# Tuning a nanobody against PhoP

The target is PhoP, a bacterial transcriptional regulator of alkaline phosphatase synthesis, and the sequence used may be just one of its domains.

Target sequence: MEVIARVKAQLRRCSEFNYNEKKHTETIVVGELKLDTNSCVIYKGDKPISITSIEYKLLLLLMGNPKKVFTKKQIFESVWNEPFYGDDNTIMVHISKLRDKIEEDSKNPVYLKTIRGLGYKFESKK

The binder is a nanobody, with loops CDR1, CDR2 and CDR3 mounted on a framework.

Starting sequence: QVQLVESGGGLVQPGGSLRLSCAASGFTFSNRWMYWVRQAPGKGPEWLSHMKAFDDSTKYTDSVKGRFTISRDNAKNTLYLQMNSLKPDDTAVYYCVAAIALDYLNGYWGQGTQVTVSS

Backbone model:
Amino acid sequence: MEVIARVKAQLRRCSEFNYNEKKHTETIVVGELKLDTNSCVIYKGDKPISITSIEYKLLLLLMGNPKKVFTKKQIFESVWNEPFYGDDNTIMVHISKLRDKIEEDSKNPVYLKTIRGLGYKFESKK
Amino acid sequence: QVQLVESGGGLVQPGGSLRLSCAASGFTFSNRWMYWVRQAPGKGPEWLSHMKAFDDSTKYTDSVKGRFTISRDNAKNTLYLQMNSLKPDDTAVYYCVAAIALDYLNGYWGQGTQVTVSS
């Protein structure tokens, strides 16, 4: 317990000072979207966008595995770390909120897409 | 409850081999990026390797490429690190980490297993 806390604090300090030239491994880029996993901030171009903890985890999952179609069960268990019992309203609410933040037009998404009958995926279209 | 339990550490001579195991429970194992991270005394933690969720593709830091191999057995919910050609510089506590993606700093960490490479 104490060792894990000290290791975790040390890792945060190293990341905050960013002496490692592997800085690019802490950033996930899809199109104009850039997820900074060190600061937990999503950028659209150069503009930072404020997101919740759940929205950050959704972006991590989806942007970290681009083009993969995720079922609602996979999303729920990955992000909430709990068994999925079939209630998908929670997922849909958060997907909708996230689209409002990252899409130019949330009703016509180009990044966070619904795949009817299967789930969701994250990709970039021209 | 998420649990990660590392094992397989110990004392080994330079040039030797060890296989580390990480038994995982409390989450859907194949849905997590799995990491090996080590910390030597008096040094910052060092990312060594990860295996991506879902497609099991791997990456390694340069200092362990060709010597260390990460693998997982999804049926047993177990992550492995095969360590060959061990050097004194590999002496550290080795941690198993489960994360959603690249953000291993905020992932779930095991307690660690000590590896000592010494004559």

The site is largely helical. It includes a hydrophobic patch around the target's L60 and L61 and polar residues such as E77, S78 and N81. Numbering runs sequentially along each chain, without an antibody scheme.

Every structure and outcome here is a computer prediction, not a laboratory measurement. Each round mutates the best design so far, the incumbent, and is judged against it.

## Round 1: positions 54 and 106

F to W at position 54, with N to R at position 106: keep or toss, binding-wise?

Prediction: Keep; binding improves, and both mutations enter the incumbent.

In CDR2, the larger W54 meets the same target residues as F54: L61, N65, K68 and F70. In CDR3, N106 only grazed the target's R12 and C40, whereas the longer R106 rests against C40 and hydrogen-bonds to the T37 backbone. The nanobody also repositions, its W33 gaining a hydrogen bond to N65 and its P45 leaving L11. Neither mutation can be credited alone.

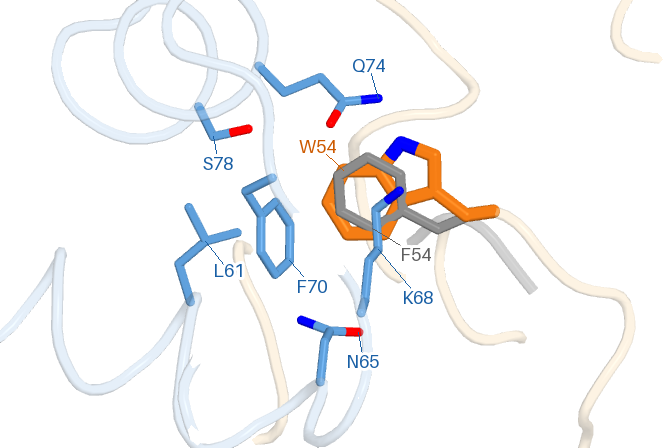
F to W at position 54 near the target's L61, N65, K68 and F70, with the old side chain gray, the new one orange and target residues blue. Dashes in these pictures mark polar contacts in a single prediction; some don't hold up in repeat predictions, and the text doesn't count them.

## Round 2: position 104

True or false: Y to T at position 104 weakens predicted binding.

Prediction: True, it becomes much weaker.

The variant cannot be placed reliably on the target. Y104 has no consistent target contact at this stage, so contacts do not explain the loss. Its ring may help shape CDR3.

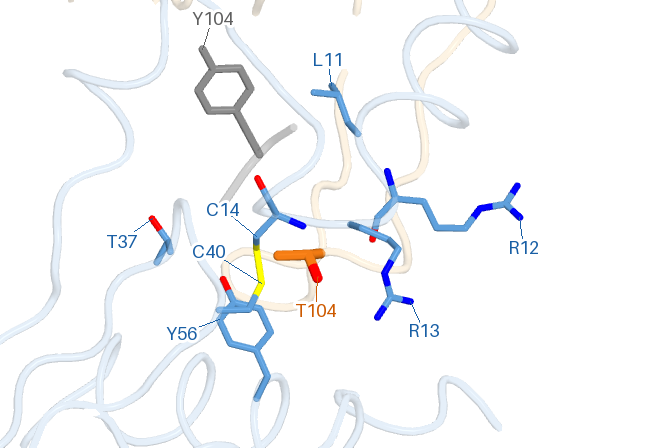
Y to T at position 104, overlaid on the incumbent's pose near the target's R12, T37 and Y56.

## Round 3: position 105

What is L to S at position 105 likely to do to binding?

Prediction: Likely enhance it, so S105 is carried forward.

In CDR3, L105 lay against the target's Y19, while S105 only brushes E21. Lost packing does not explain a gain, though a small polar residue may sit more comfortably beside this charged stretch.

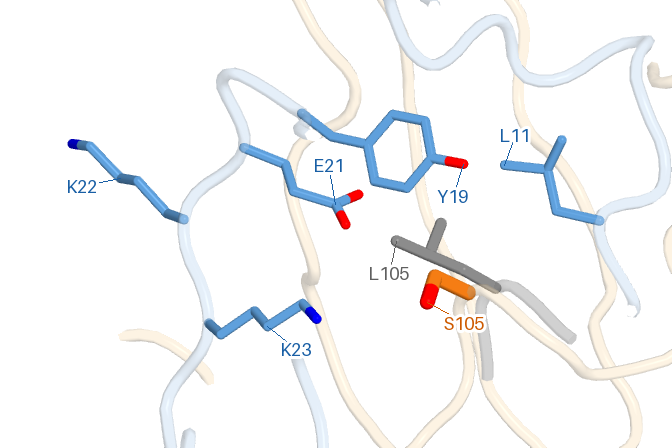
L to S at position 105 near the target's Y19, E21, K22 and K23.

## Round 4: position 26

Could G to S at position 26 weaken the interaction?

Prediction: Yes, it likely weakens it.

Serine loses the faint contact that G26, in CDR1, had with the target's N81. The binder resettles, its R32 hydrogen-bonding to N81 and its W109 meeting L11, without making up the difference. Glycine's backbone freedom may suit this loop.

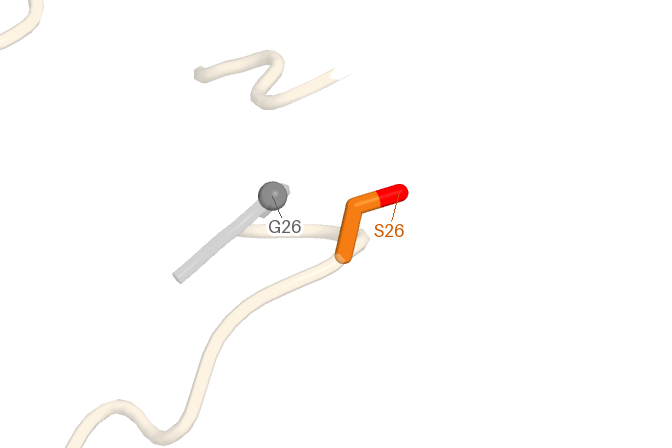
G to S at position 26, with no target residue near enough to draw.

## Round 5: position 50

Is binding worse or better with H to S at position 50?

Prediction: Much worse.

No dependable complex emerges, although H50 in CDR2 has no lasting contact with the target. Any role is probably indirect, such as supporting neighboring side chains.

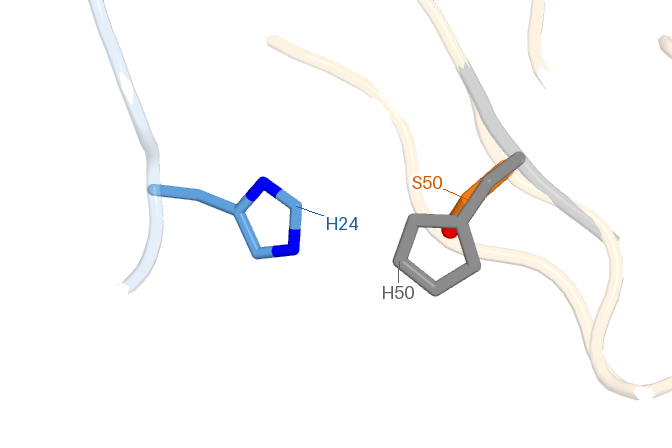
H to S at position 50, overlaid on the incumbent's pose near the target's H24.

## Round 6: positions 106 and 108

What affinity change is expected from R to I at position 106 with Y to L at position 108?

Prediction: A large decrease.

The binder's R106 was touching C40 and hydrogen-bonding to the backbone of T37 and N38, bonds an isoleucine side chain cannot make. Y108, also in CDR3, merely skimmed the target's N81. Losing arginine is a plausible cause, but the mutations are not separated and the variant's placement is uncertain.

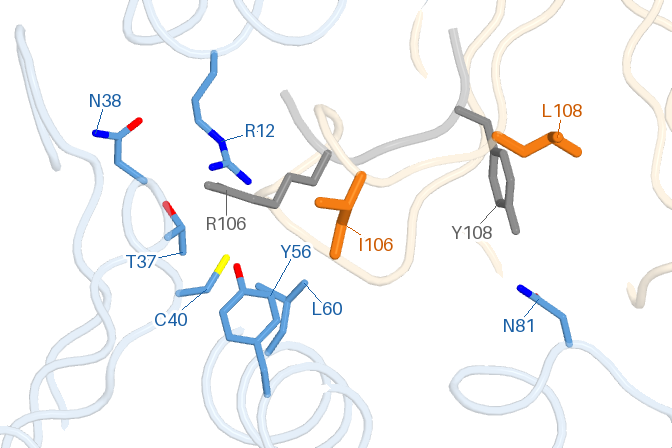
R to I at position 106 and Y to L at position 108 near the target's T37, N38, C40 and N81.

## Round 7: positions 104 and 108

Y to R at position 104, with Y to V at position 108: keep or toss?

Prediction: Toss; binding worsens sharply.

The tyrosines had only glancing contacts, Y104 with the target's E21 and Y108 with N81, yet without them no clear binding mode appears. This echoes round 2, though either mutation could be responsible.

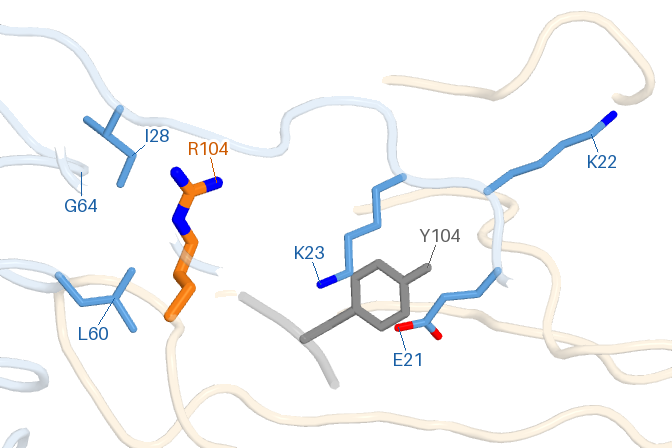
Y to R at position 104, overlaid on the incumbent's pose near the target's E21, K22 and K23.

## Round 8: positions 102 and 103

True or false: L to T at position 102 with D to S at position 103 weakens predicted binding.

Prediction: True, and by a wide margin.

In CDR3, L102 covered the target's I28, while D103 nestled against T37 and L60 and hydrogen-bonded to Y56. The variant has no convincing placement. Both replacements are shorter, so less hydrophobic cover, a missing carboxylate or both may be to blame.

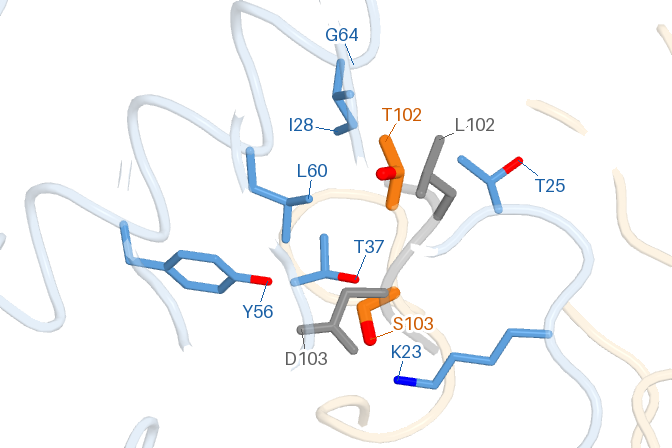
L to T at position 102 and D to S at position 103, overlaid on the incumbent's pose near the target's I28, T37, Y56 and L60.

## Round 9: position 103

What is D to E at position 103 likely to do to binding?

Prediction: Likely diminish it.

Glutamate keeps aspartate's charge, its contacts with the target's T37 and L60, and its hydrogen bond to Y56. However, the nanobody moves, adding the same R32 and W109 contacts as in round 4. The extra carbon may make the fit less comfortable.

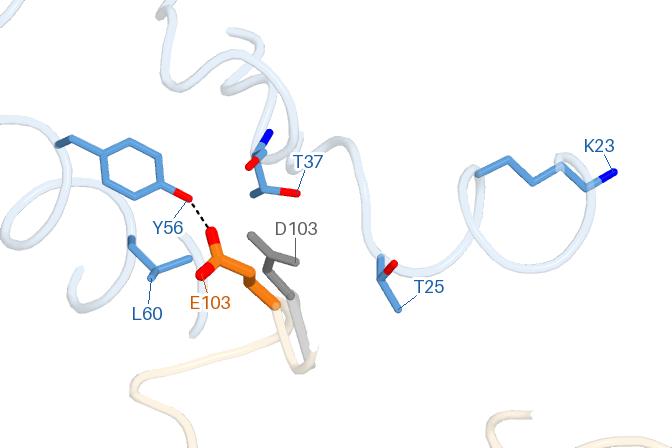
D to E at position 103 near the target's T37, Y56 and L60.

## Round 10: positions 101 and 108

Could A to K at position 101 with Y to D at position 108 weaken the interaction?

Prediction: Yes, it likely weakens it greatly.

A101 in CDR3 sat against the target's L60, and Y108 lightly touched N81. The variant finds no well-defined position. A long, charged lysine probably suits the hydrophobic patch poorly, but D108 may contribute too.

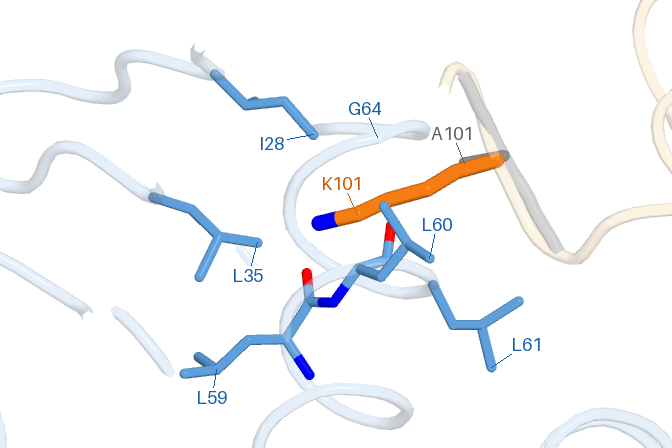
A to K at position 101, overlaid on the incumbent's pose near the target's I28, L60 and L61.

## Round 11: position 108

Is binding worse or better with Y to N at position 108?

Prediction: Neither; it is about unchanged, and the incumbent retains Y108.

The marginal contact with the target's N81 disappears, and the binder's W54 leaves N65 as the complex adjusts. The ring at 108 thus seems dispensable. That points toward the partner mutations in rounds 6, 7 and 10, without showing that L, V or D is harmless here.

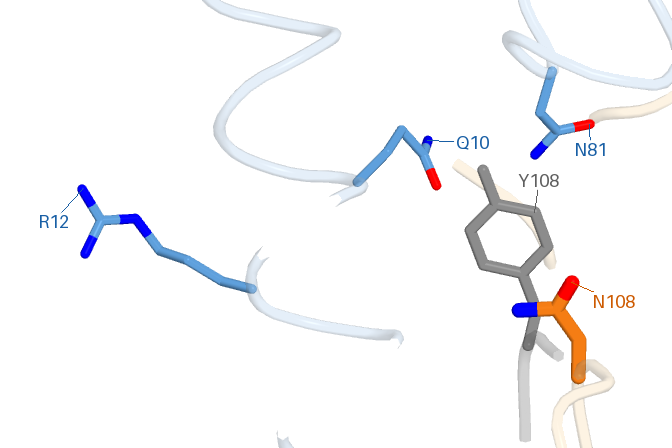
Y to N at position 108 near the target's Q10, R12 and N81.

## Round 12: positions 31 and 108

What affinity change is expected from N to R at position 31 with Y to K at position 108?

Prediction: A steep decrease.

N31 in CDR1 just reached the target's E77 and S78, and Y108 just reached N81. Arginine might seem a natural partner for E77, but no reliable arrangement results. These slight contacts explain little, and either new positive charge could be the problem.

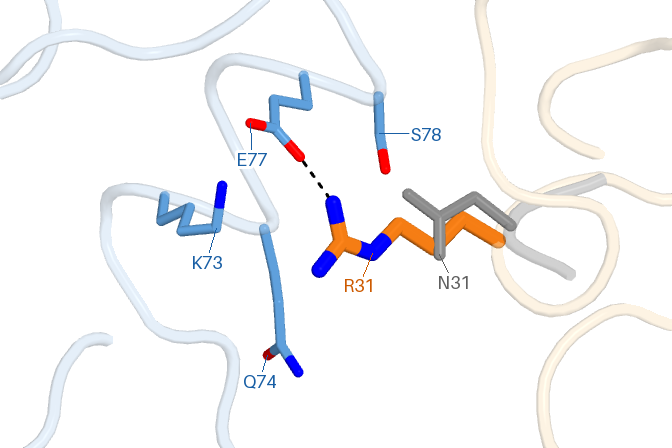
N to R at position 31 near the target's K73, Q74, E77 and S78.

## Round 13: position 31

N to Y at position 31: keep or toss, binding-wise?

Prediction: Keep; binding improves greatly, and Y31 joins the incumbent.

Where asparagine grazed the target's E77 and S78, tyrosine lies against Q74 and E77. Long polar side chains have nonpolar stems, which a broad ring can plausibly cover.

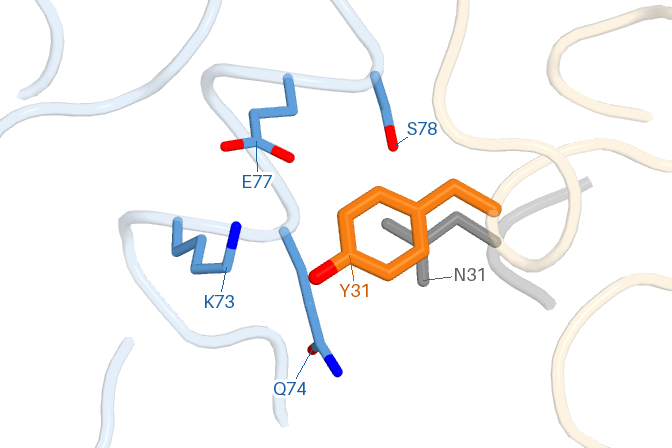
N to Y at position 31 near the target's K73, Q74, E77 and S78.

## Round 14: position 31

True or false: Y to D at position 31 weakens predicted binding.

Prediction: True, it becomes far weaker.

The ring's packing against the target's Q74 and E77 gives way to light contact with Q74 and S78. The binder's T28 loses its hydrogen bond to E77, and new contacts from R32 and Y108 to N81 do not compensate. Aspartate covers less surface and may repel E77.

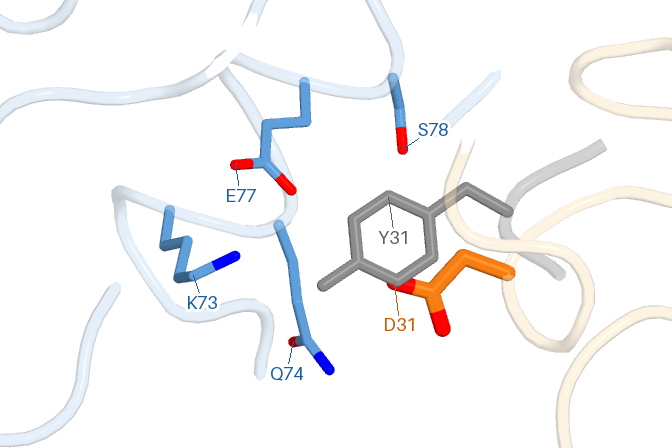
Y to D at position 31 near the target's K73, Q74, E77 and S78.

## Round 15: position 104

What is Y to G at position 104 likely to do to binding?

Prediction: Likely diminish it severely.

In this incumbent, Y104 leans on the target's H24. Glycine removes that ring and may loosen CDR3, and the complex becomes uncertain. Since threonine also fared badly when Y104 had no regular partner, H24 is unlikely to be the whole explanation.

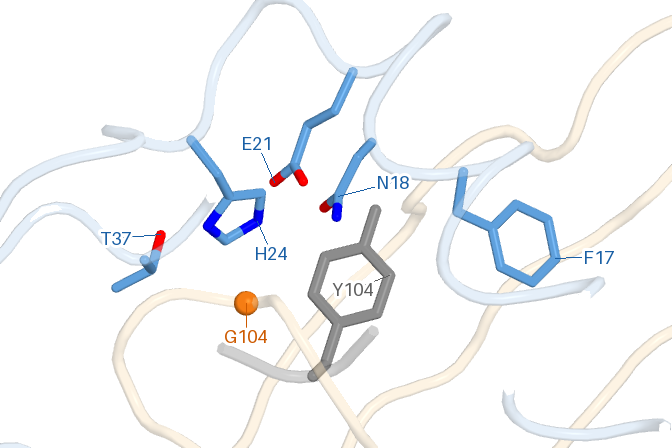
Y to G at position 104, overlaid on the incumbent's pose near the target's F17, E21 and H24.

## What this target wants

The best design comes from round 13 and carries Y31, W54, S105 and R106. It is predicted to bind far better than the start, with moderate confidence in its modelled interface.

Final sequence: QVQLVESGGGLVQPGGSLRLSCAASGFTFSYRWMYWVRQAPGKGPEWLSHMKAWDDSTKYTDSVKGRFTISRDNAKNTLYLQMNSLKPDDTAVYYCVAAIALDYSRGYWGQGTQVTVSS

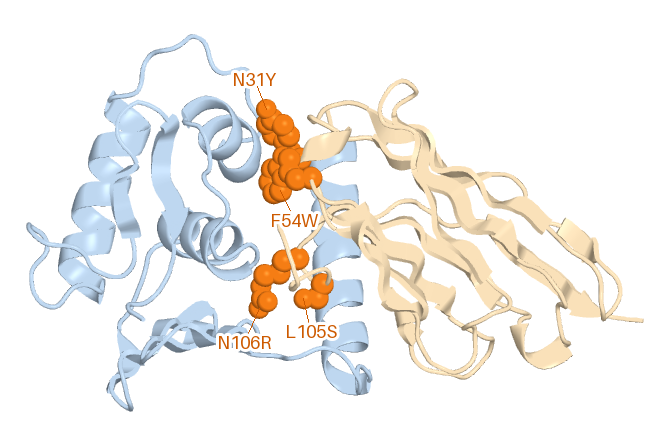
The whole final complex, with the target pale blue, the binder pale orange and side chains that differ from the start as orange spheres.

The predictions favor nonpolar CDR3 residues on the hydrophobic patch: the binder's I100 against K57, L60 and L61, A101 against L60, and L102 against I28. Beside them, they prefer aspartate to glutamate at 103 for the bond to Y56, tyrosine at 104, and serine to leucine at 105. R106 bonds to the backbone of T37 and N38, while W54 covers L61, N65, K68 and F70, though the benefit of these two is seen only as a pair.

In CDR1, the clearest predicted gain is an aromatic Y31 over the target's Q74 and E77. Around it, the binder's G26, T28, R32 and W33 hydrogen-bond to N81, E77, S78 and N65, respectively.

The predictions discourage aspartate at 31, small residues at 104, and serine at 26 or 50, even though some of these positions make little direct contact. Position 108 tolerates asparagine, but every paired mutation involving it fares poorly.